# Antibody variants against the flagellar secretion chaperone FliS

Target, bacterial FliS: MNRPNGYGQYKQVQINTASPGKLILLLYQGAIKSLKKSLDLMDRKDFGGKGDAIIKAQDILMELNMVLDHGAGEIAHSLQQIYLYAYKRLVVANLEMDRDAISEIVEILENLYEAWEEAVQKTEGIVPVPEPRVTSMSVTG

Starting antibody Fv: VH: QVQLVQSGAEVKKPGASVKVSCKAFGYTSAKDYSHWVRQAPGQGLEWVGWIKLDSGETNYAQKFQGRVTMTRDTSISTAYMELSRLRSDDTAVYYCARQKSPRRHSFIWGQGTMVTVSS VL: DIQMTQSPSSVSASVGDRVTIACRASESVGPLLNWYQQRPGKAPQLLIYANILRASGVPSRFSGSGSGTDFTLTINSLQPEDFATYYCQQLNSEPLTFGGGTKLEIK

The two are predicted to dock like this:
Amino acid sequence: MNRPNGYGQYKQVQINTASPGKLILLLYQGAIKSLKKSLDLMDRKDFGGKGDAIIKAQDILMELNMVLDHGAGEIAHSLQQIYLYAYKRLVVANLEMDRDAISEIVEILENLYEAWEEAVQKTEGIVPVPEPRVTSMSVTG
Amino acid sequence: QVQLVQSGAEVKKPGASVKVSCKAFGYTSAKDYSHWVRQAPGQGLEWVGWIKLDSGETNYAQKFQGRVTMTRDTSISTAYMELSRLRSDDTAVYYCARQKSPRRHSFIWGQGTMVTVSS
Amino acid sequence: DIQMTQSPSSVSASVGDRVTIACRASESVGPLLNWYQQRPGKAPQLLIYANILRASGVPSRFSGSGSGTDFTLTINSLQPEDFATYYCQQLNSEPLTFGGGTKLEIK
């Protein structure tokens, strides 16, 4: 049986009771928070802390990538490409102290969070992946 | 809020040159890229190239190499595109668009400048 | 140069319809694909960036999908303001080429 301390026990309970969609939303929130923290730490010239905050966000991106369900259609591949892009962008941003690149990734993740939040609300208790529908127009009828 | 204002419409004869200006109002950065995109009447969008405002470095689409020159004057927040040896198929609306860094998604577009090349 | 092929070149549809526009790149562009809406006489407006992300203020009826070389813009429940021309653009490598455009007309 795991013997968690106060932080570890709290984190373990939260993970075990959250729905799959809520876990994804928590991961996004964590990555966004860590990147915003890195901008603040950069402003305070805490470059070691800034680096740690960026690396934490990159770890969350890799976790998001690992939990993708590729059987759920092409949206999973689209998300994978964005997570890999964001990861690579943050490597360079960390090395070059590029605030604009960090802010770009925050904007991308915030946009994705909004889309996931909407999808989770529509599917409460169910985990479907929305797919685009073809046009109803037919020229050959 | 950044706004890009371009110079007015121009009518030119074949063989002439045209220089279109694009002035930025509001926040700008010398690290921005100024892109140029044209659109012939009834046609699609065509990327012409960019100039990096701090260095003056340029990148032109191959189709325009040797005929296009992009410059800037950072003291008045203005980018320029000059196209020489004009032909009738250069008739188009020329747009400037401002990009903060490579692959950054956000572009701010000017209103466009109609260049008409007619004999 | 990366060639971008859009299809169809035009489509007629009614308010309330669902429309799909395709864009194919001649080589992989990863997620670096933008969609633009252009109304007559106006500059293009960014609609979708990074393949699937809506630009600020863009309604949720617009969505992007696809990957690598094959991309789709979907408009659910067309509104009167959606009748415009749509362009894709790759941002993977210069020249930053556009698709040929798709004109969406009211039926």

The site lay on a helical face of FliS. In CDR-L1, VL P31 and L32 met target Y85. In CDR-L2, VL I52 sat against target S78, L79 and I82, and VL L53 against I108, N111 and L112. The VL framework stretch from S65 to S67 ran along target E74, H77 and S78, while VH R104 in CDR-H3 reached target E104.

All structures and binding outcomes here came from prediction, and none from measurement. Antibody residues are marked VH or VL and numbered sequentially along each chain. Each step edited the incumbent, the best design up to that point.

## The VL loops and CDR-H3

Step 1 made VL G30Y in CDR-L1, where the glycine had only grazed target Q81. The variant scored far below the incumbent. It could not be placed on FliS with confidence, so the cause was uncertain, but a tyrosine may have been too bulky or disturbed a backbone shape that needed glycine.

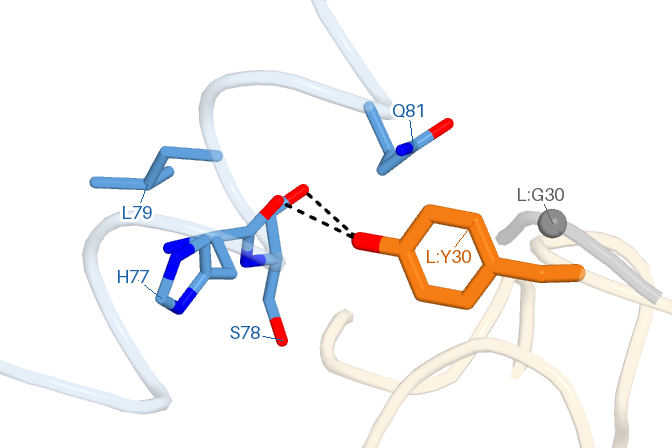
VL G30Y near target H77, S78, L79 and Q81, with the old residue in gray, the new side chain in orange and the target residues in blue. Dashes in these pictures mark polar contacts in a single prediction; the text counts only contacts that most of the models share.

Step 2 tried VL I52M in CDR-L2, replacing an isoleucine that rested on target S78, L79 and I82. It scored about level with the incumbent and was not kept. In a shifted pose, methionine held those contacts and also reached I75, suggesting that another sizeable hydrophobic side chain could fill the same role.

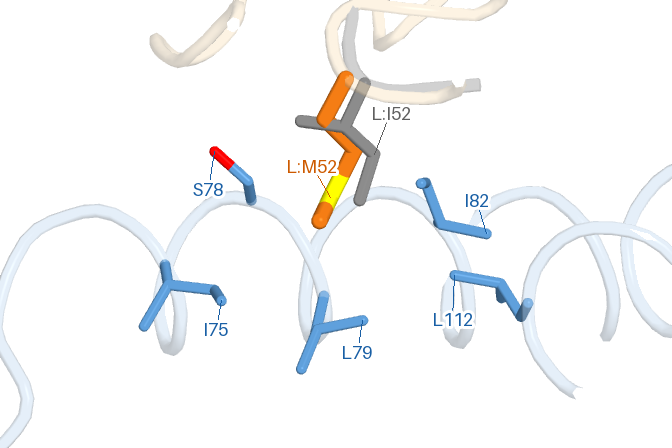
VL I52M beside target I75, S78, L79, I82 and L112.

In step 3, VH P102G removed a CDR-H3 proline that had no lasting contact with FliS. This scored above the incumbent and was carried forward. The pose moved, bringing the glycine lightly against target R89, D100, A101 and E104. VL G66 gained a backbone hydrogen bond to target E74, while VL S67 lost its hydrogen bond to target H77. Without the rigid proline ring, the loop may have settled closer to the surface.

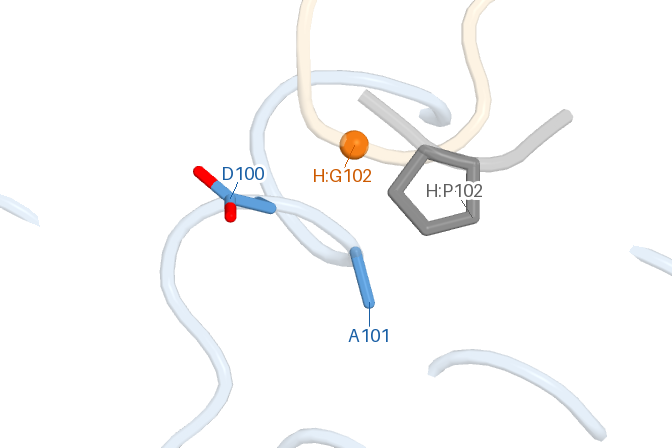
VH P102G near target D100 and A101, with the old binder laid onto the new pose.

Step 4 made VL L53N, at the CDR-L2 leucine nestled against target I108, N111 and L112. The score fell far below the incumbent's. No reliable pose emerged, but a polar amide was probably a poor substitute for leucine on this largely hydrophobic patch.

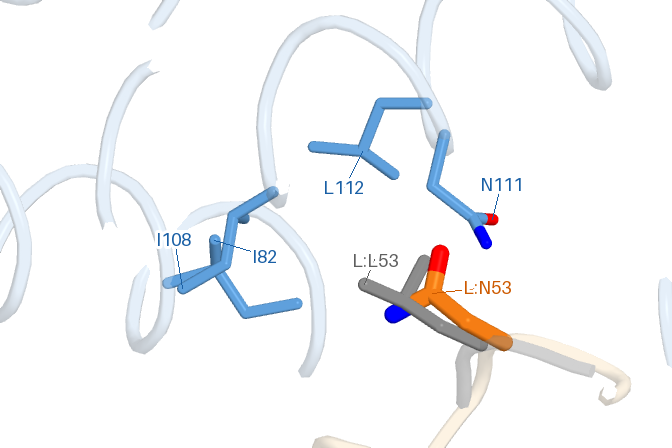
VL L53N laid onto the earlier design's pose, among target I82, I108, N111 and L112.

Step 5, VL Y49S, shortened a framework tyrosine that was hydrogen-bonded to target N111. It scored below the incumbent. Serine only brushed target V134, and the pose shifted so that VL I52 met target P132 and VL R54 formed a salt bridge with target E131. Meanwhile VL L53 and R54 lost their hold on target N111, and VL G66 its bond to target E74. The tyrosine's reach likely helped anchor the neighboring loop at N111.

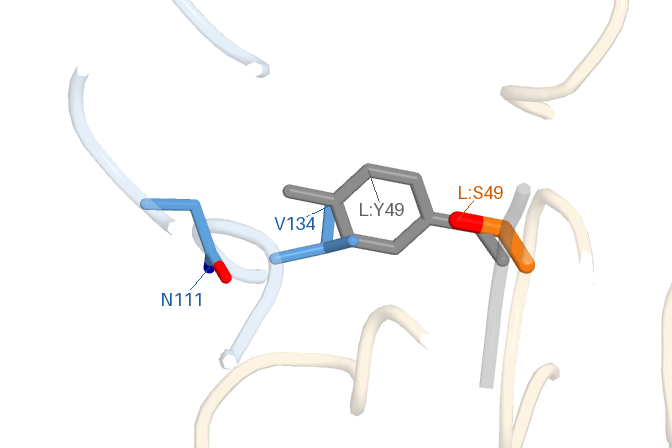
VL Y49S with target N111 and V134.

In step 6, VL N51G removed a CDR-L2 asparagine that made a hydrogen bond to target S78. Scoring above the incumbent, this variant took its place. Glycine made no steady contact, but in the altered pose VH R103 lay against target D100, and the bond from VL G66 to target E74 disappeared. The contacts did not clearly explain the gain, though glycine may have eased the turn of the loop.

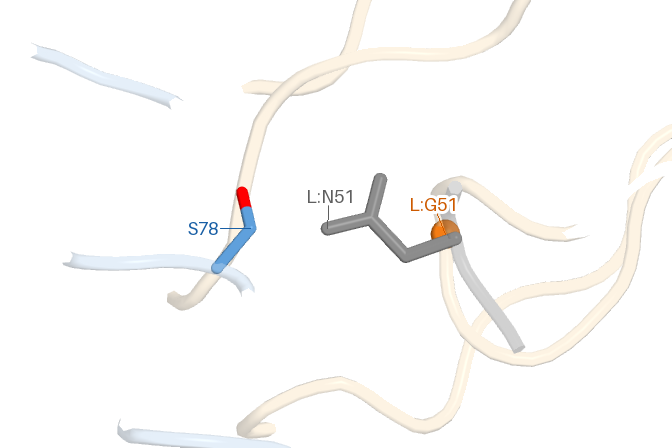
VL N51G next to target S78.

Step 7 tried VL L53W, again at the leucine touching target I108, N111 and L112. The result scored far below the incumbent, and its placement on FliS was uncertain. Taken with the asparagine variant, this suggested that the patch required a particular size and shape as well as a nonpolar surface.

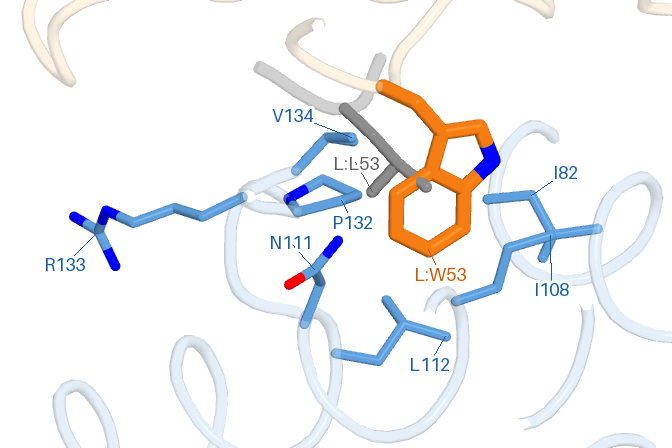
VL L53W with target I82, I108, N111, L112 and P132 to V134.

## CDR-H3 along the acidic surface

Step 8 made VH S101E, at a serine in slight contact with target D98 and D100. Its score was about even with the incumbent's, so serine stayed. Glutamate just skimmed target R89, and VL G66 regained its backbone bond to target E74. The position seemed too loosely engaged for the added charge to matter.

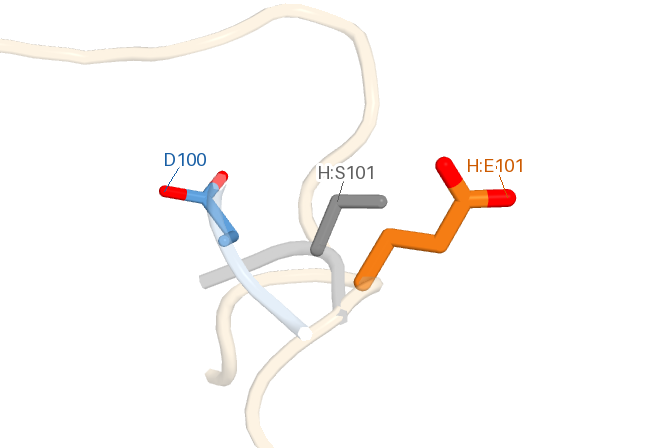
VH S101E near target D100.

Step 9, VH K100Y, replaced a lysine lying against target D100. The variant scored below the incumbent. Tyrosine found no stable partner, and the pose moved. Although VL G66 bonded to target E74, VH R103 left target D100 and VH H105 lost its backbone hydrogen bond to target E104. A flexible, positive side chain may have helped hold the loop over these acidic residues.

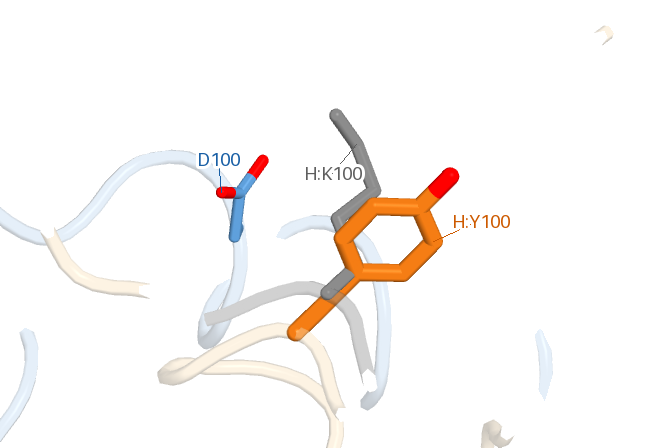
VH K100Y beside target D100.

In step 10, VH H105F changed a histidine whose link to FliS was the backbone hydrogen bond to E104. It scored far above the incumbent and was adopted. Phenylalanine kept that bond and also pressed against target Y85 and I108. Its nonpolar ring probably extended the hydrophobic contact that the VL loops already made with those same residues.

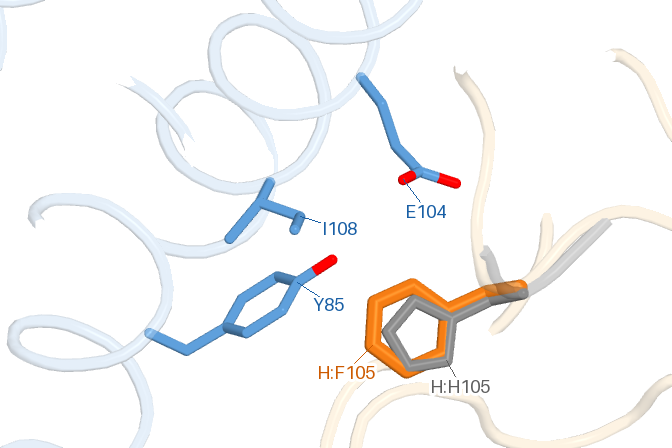
VH H105F with target Y85, E104 and I108.

## The VL contacts around target I82

Step 11 made VL P31L, at the CDR-L1 proline seated on target Q81, I82 and Y85. This scored far below the incumbent. Leucine touched the same residues, but the pose shifted, and VL S67 came away from target S78 and Q81 while VL G66 bonded to target E74. The contacts alone hardly explained so large a drop; proline's compact ring may have set the loop's shape and closeness of fit.

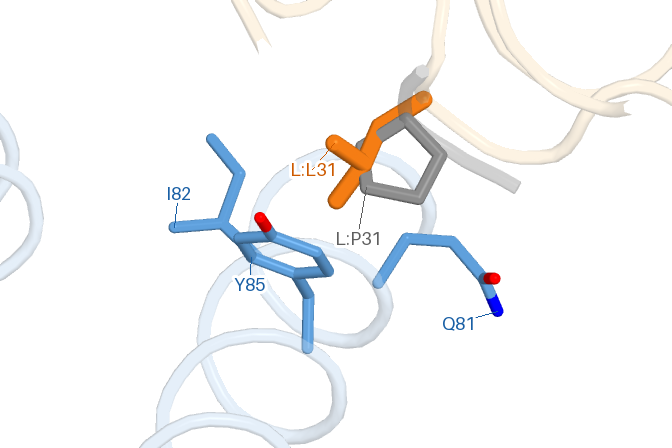
VL P31L against target Q81, I82 and Y85.

Step 12 tried VL I52T, where isoleucine now lay on target S78 and I82. The score came in below the incumbent's. In a changed pose, threonine scarcely reached either residue. Since methionine had been tolerated, nonpolar bulk seemed to matter more here than the branching that threonine shares with isoleucine.

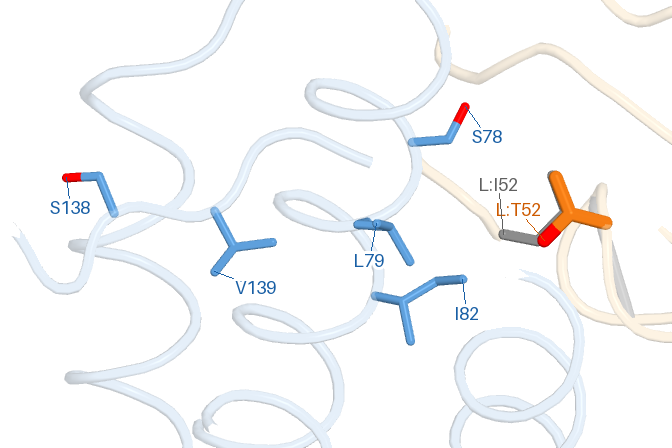
VL I52T with target S78, L79, I82, S138 and V139.

## CDR-H2 and CDR-H3

Step 13, VH E57K, reversed the charge of a CDR-H2 residue with no persistent target contact. It scored roughly the same as the incumbent and was set aside. Lysine found no partner either, as expected for a position outside the interface.

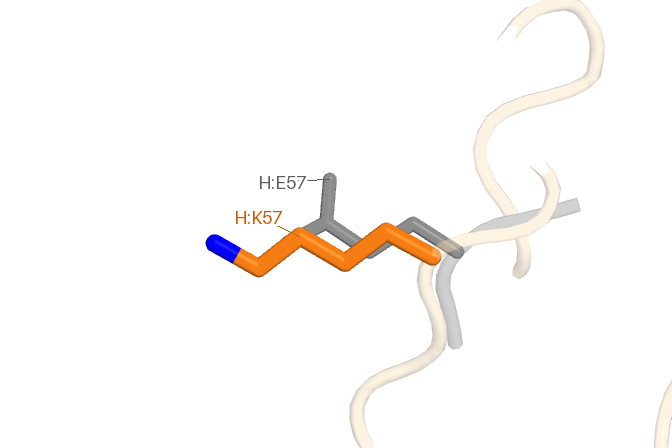
VH E57K, with no target residue close enough to draw.

In step 14, VH F105L replaced the phenylalanine that touched target Y85 and I108 and made a backbone bond to E104. Leucine scored below the incumbent. It preserved the bond but leaned on E104 in place of Y85 and I108. Neither histidine nor leucine had engaged that pair, which suggested that the job took a large, nonpolar ring.

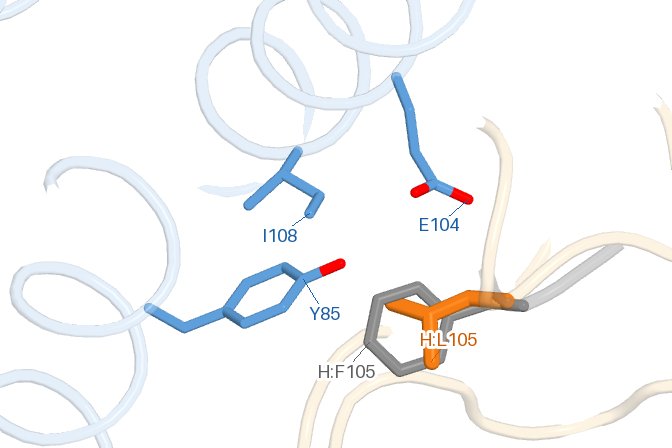
VH F105L among target Y85, E104 and I108.

Step 15 made VH R104W, at an arginine that lay along target Y85 and had a backbone hydrogen bond to E104. The variant scored below the incumbent. Tryptophan retained the bond but lost the Y85 contact as the pose moved, and a new backbone bond between VH S101 and target R89 did not make up for the change. Arginine's slender shape, and perhaps its charge near an acidic surface, appeared to fit better.

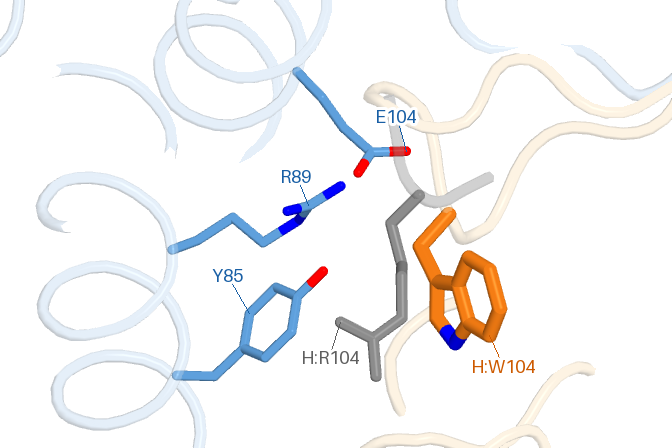
VH R104W with target Y85, R89 and E104.

## The whole interface

The best design came from step 10 and carried VH P102G + VH H105F + VL N51G. It scored far above the start, and its interface was predicted with confidence.

Final Fv: VH: QVQLVQSGAEVKKPGASVKVSCKAFGYTSAKDYSHWVRQAPGQGLEWVGWIKLDSGETNYAQKFQGRVTMTRDTSISTAYMELSRLRSDDTAVYYCARQKSGRRFSFIWGQGTMVTVSS VL: DIQMTQSPSSVSASVGDRVTIACRASESVGPLLNWYQQRPGKAPQLLIYAGILRASGVPSRFSGSGSGTDFTLTINSLQPEDFATYYCQQLNSEPLTFGGGTKLEIK

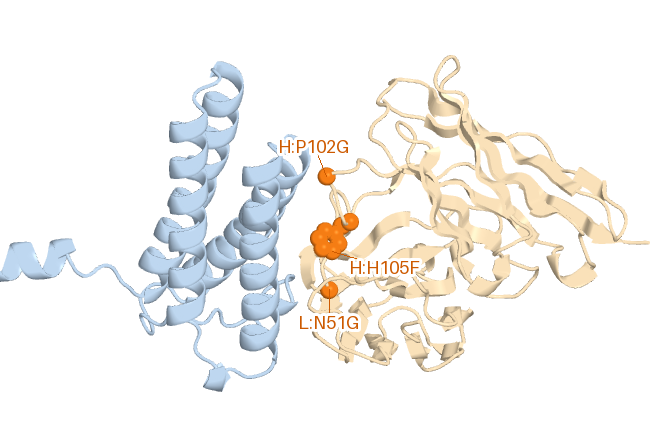
The final complex, with FliS in pale blue, the Fv in pale orange and the side chains that differ from the start as orange spheres.

The predictions favored close nonpolar coverage of target I82, Y85, I108 and L112. That meant proline at VL 31, isoleucine or methionine at VL 52, leucine at VL 53 and phenylalanine at VH 105, with the untested VL L32 also on Y85. Around this core, VL Y49 and the backbone bond of VL R54 held target N111, and VL G66 and S67 met target S78.

In CDR-H3, they favored long, positive side chains near the acidic surface: lysine at VH 100 and arginine at VH 104. VH R103, never edited, formed a salt bridge with target E107. Glycine was preferred over the starting residue at VL 51 and at VH 102, which made a backbone hydrogen bond to target R89 in the final model.

For predicted binding, the changes most to be avoided were a bulky ring at VL 30, leucine at VL 31, and a polar or oversized residue at VL 53. Shorter side chains at VL 49 and 52, leucine at VH 105, and aromatics at VH 100 and 104 were also disfavored.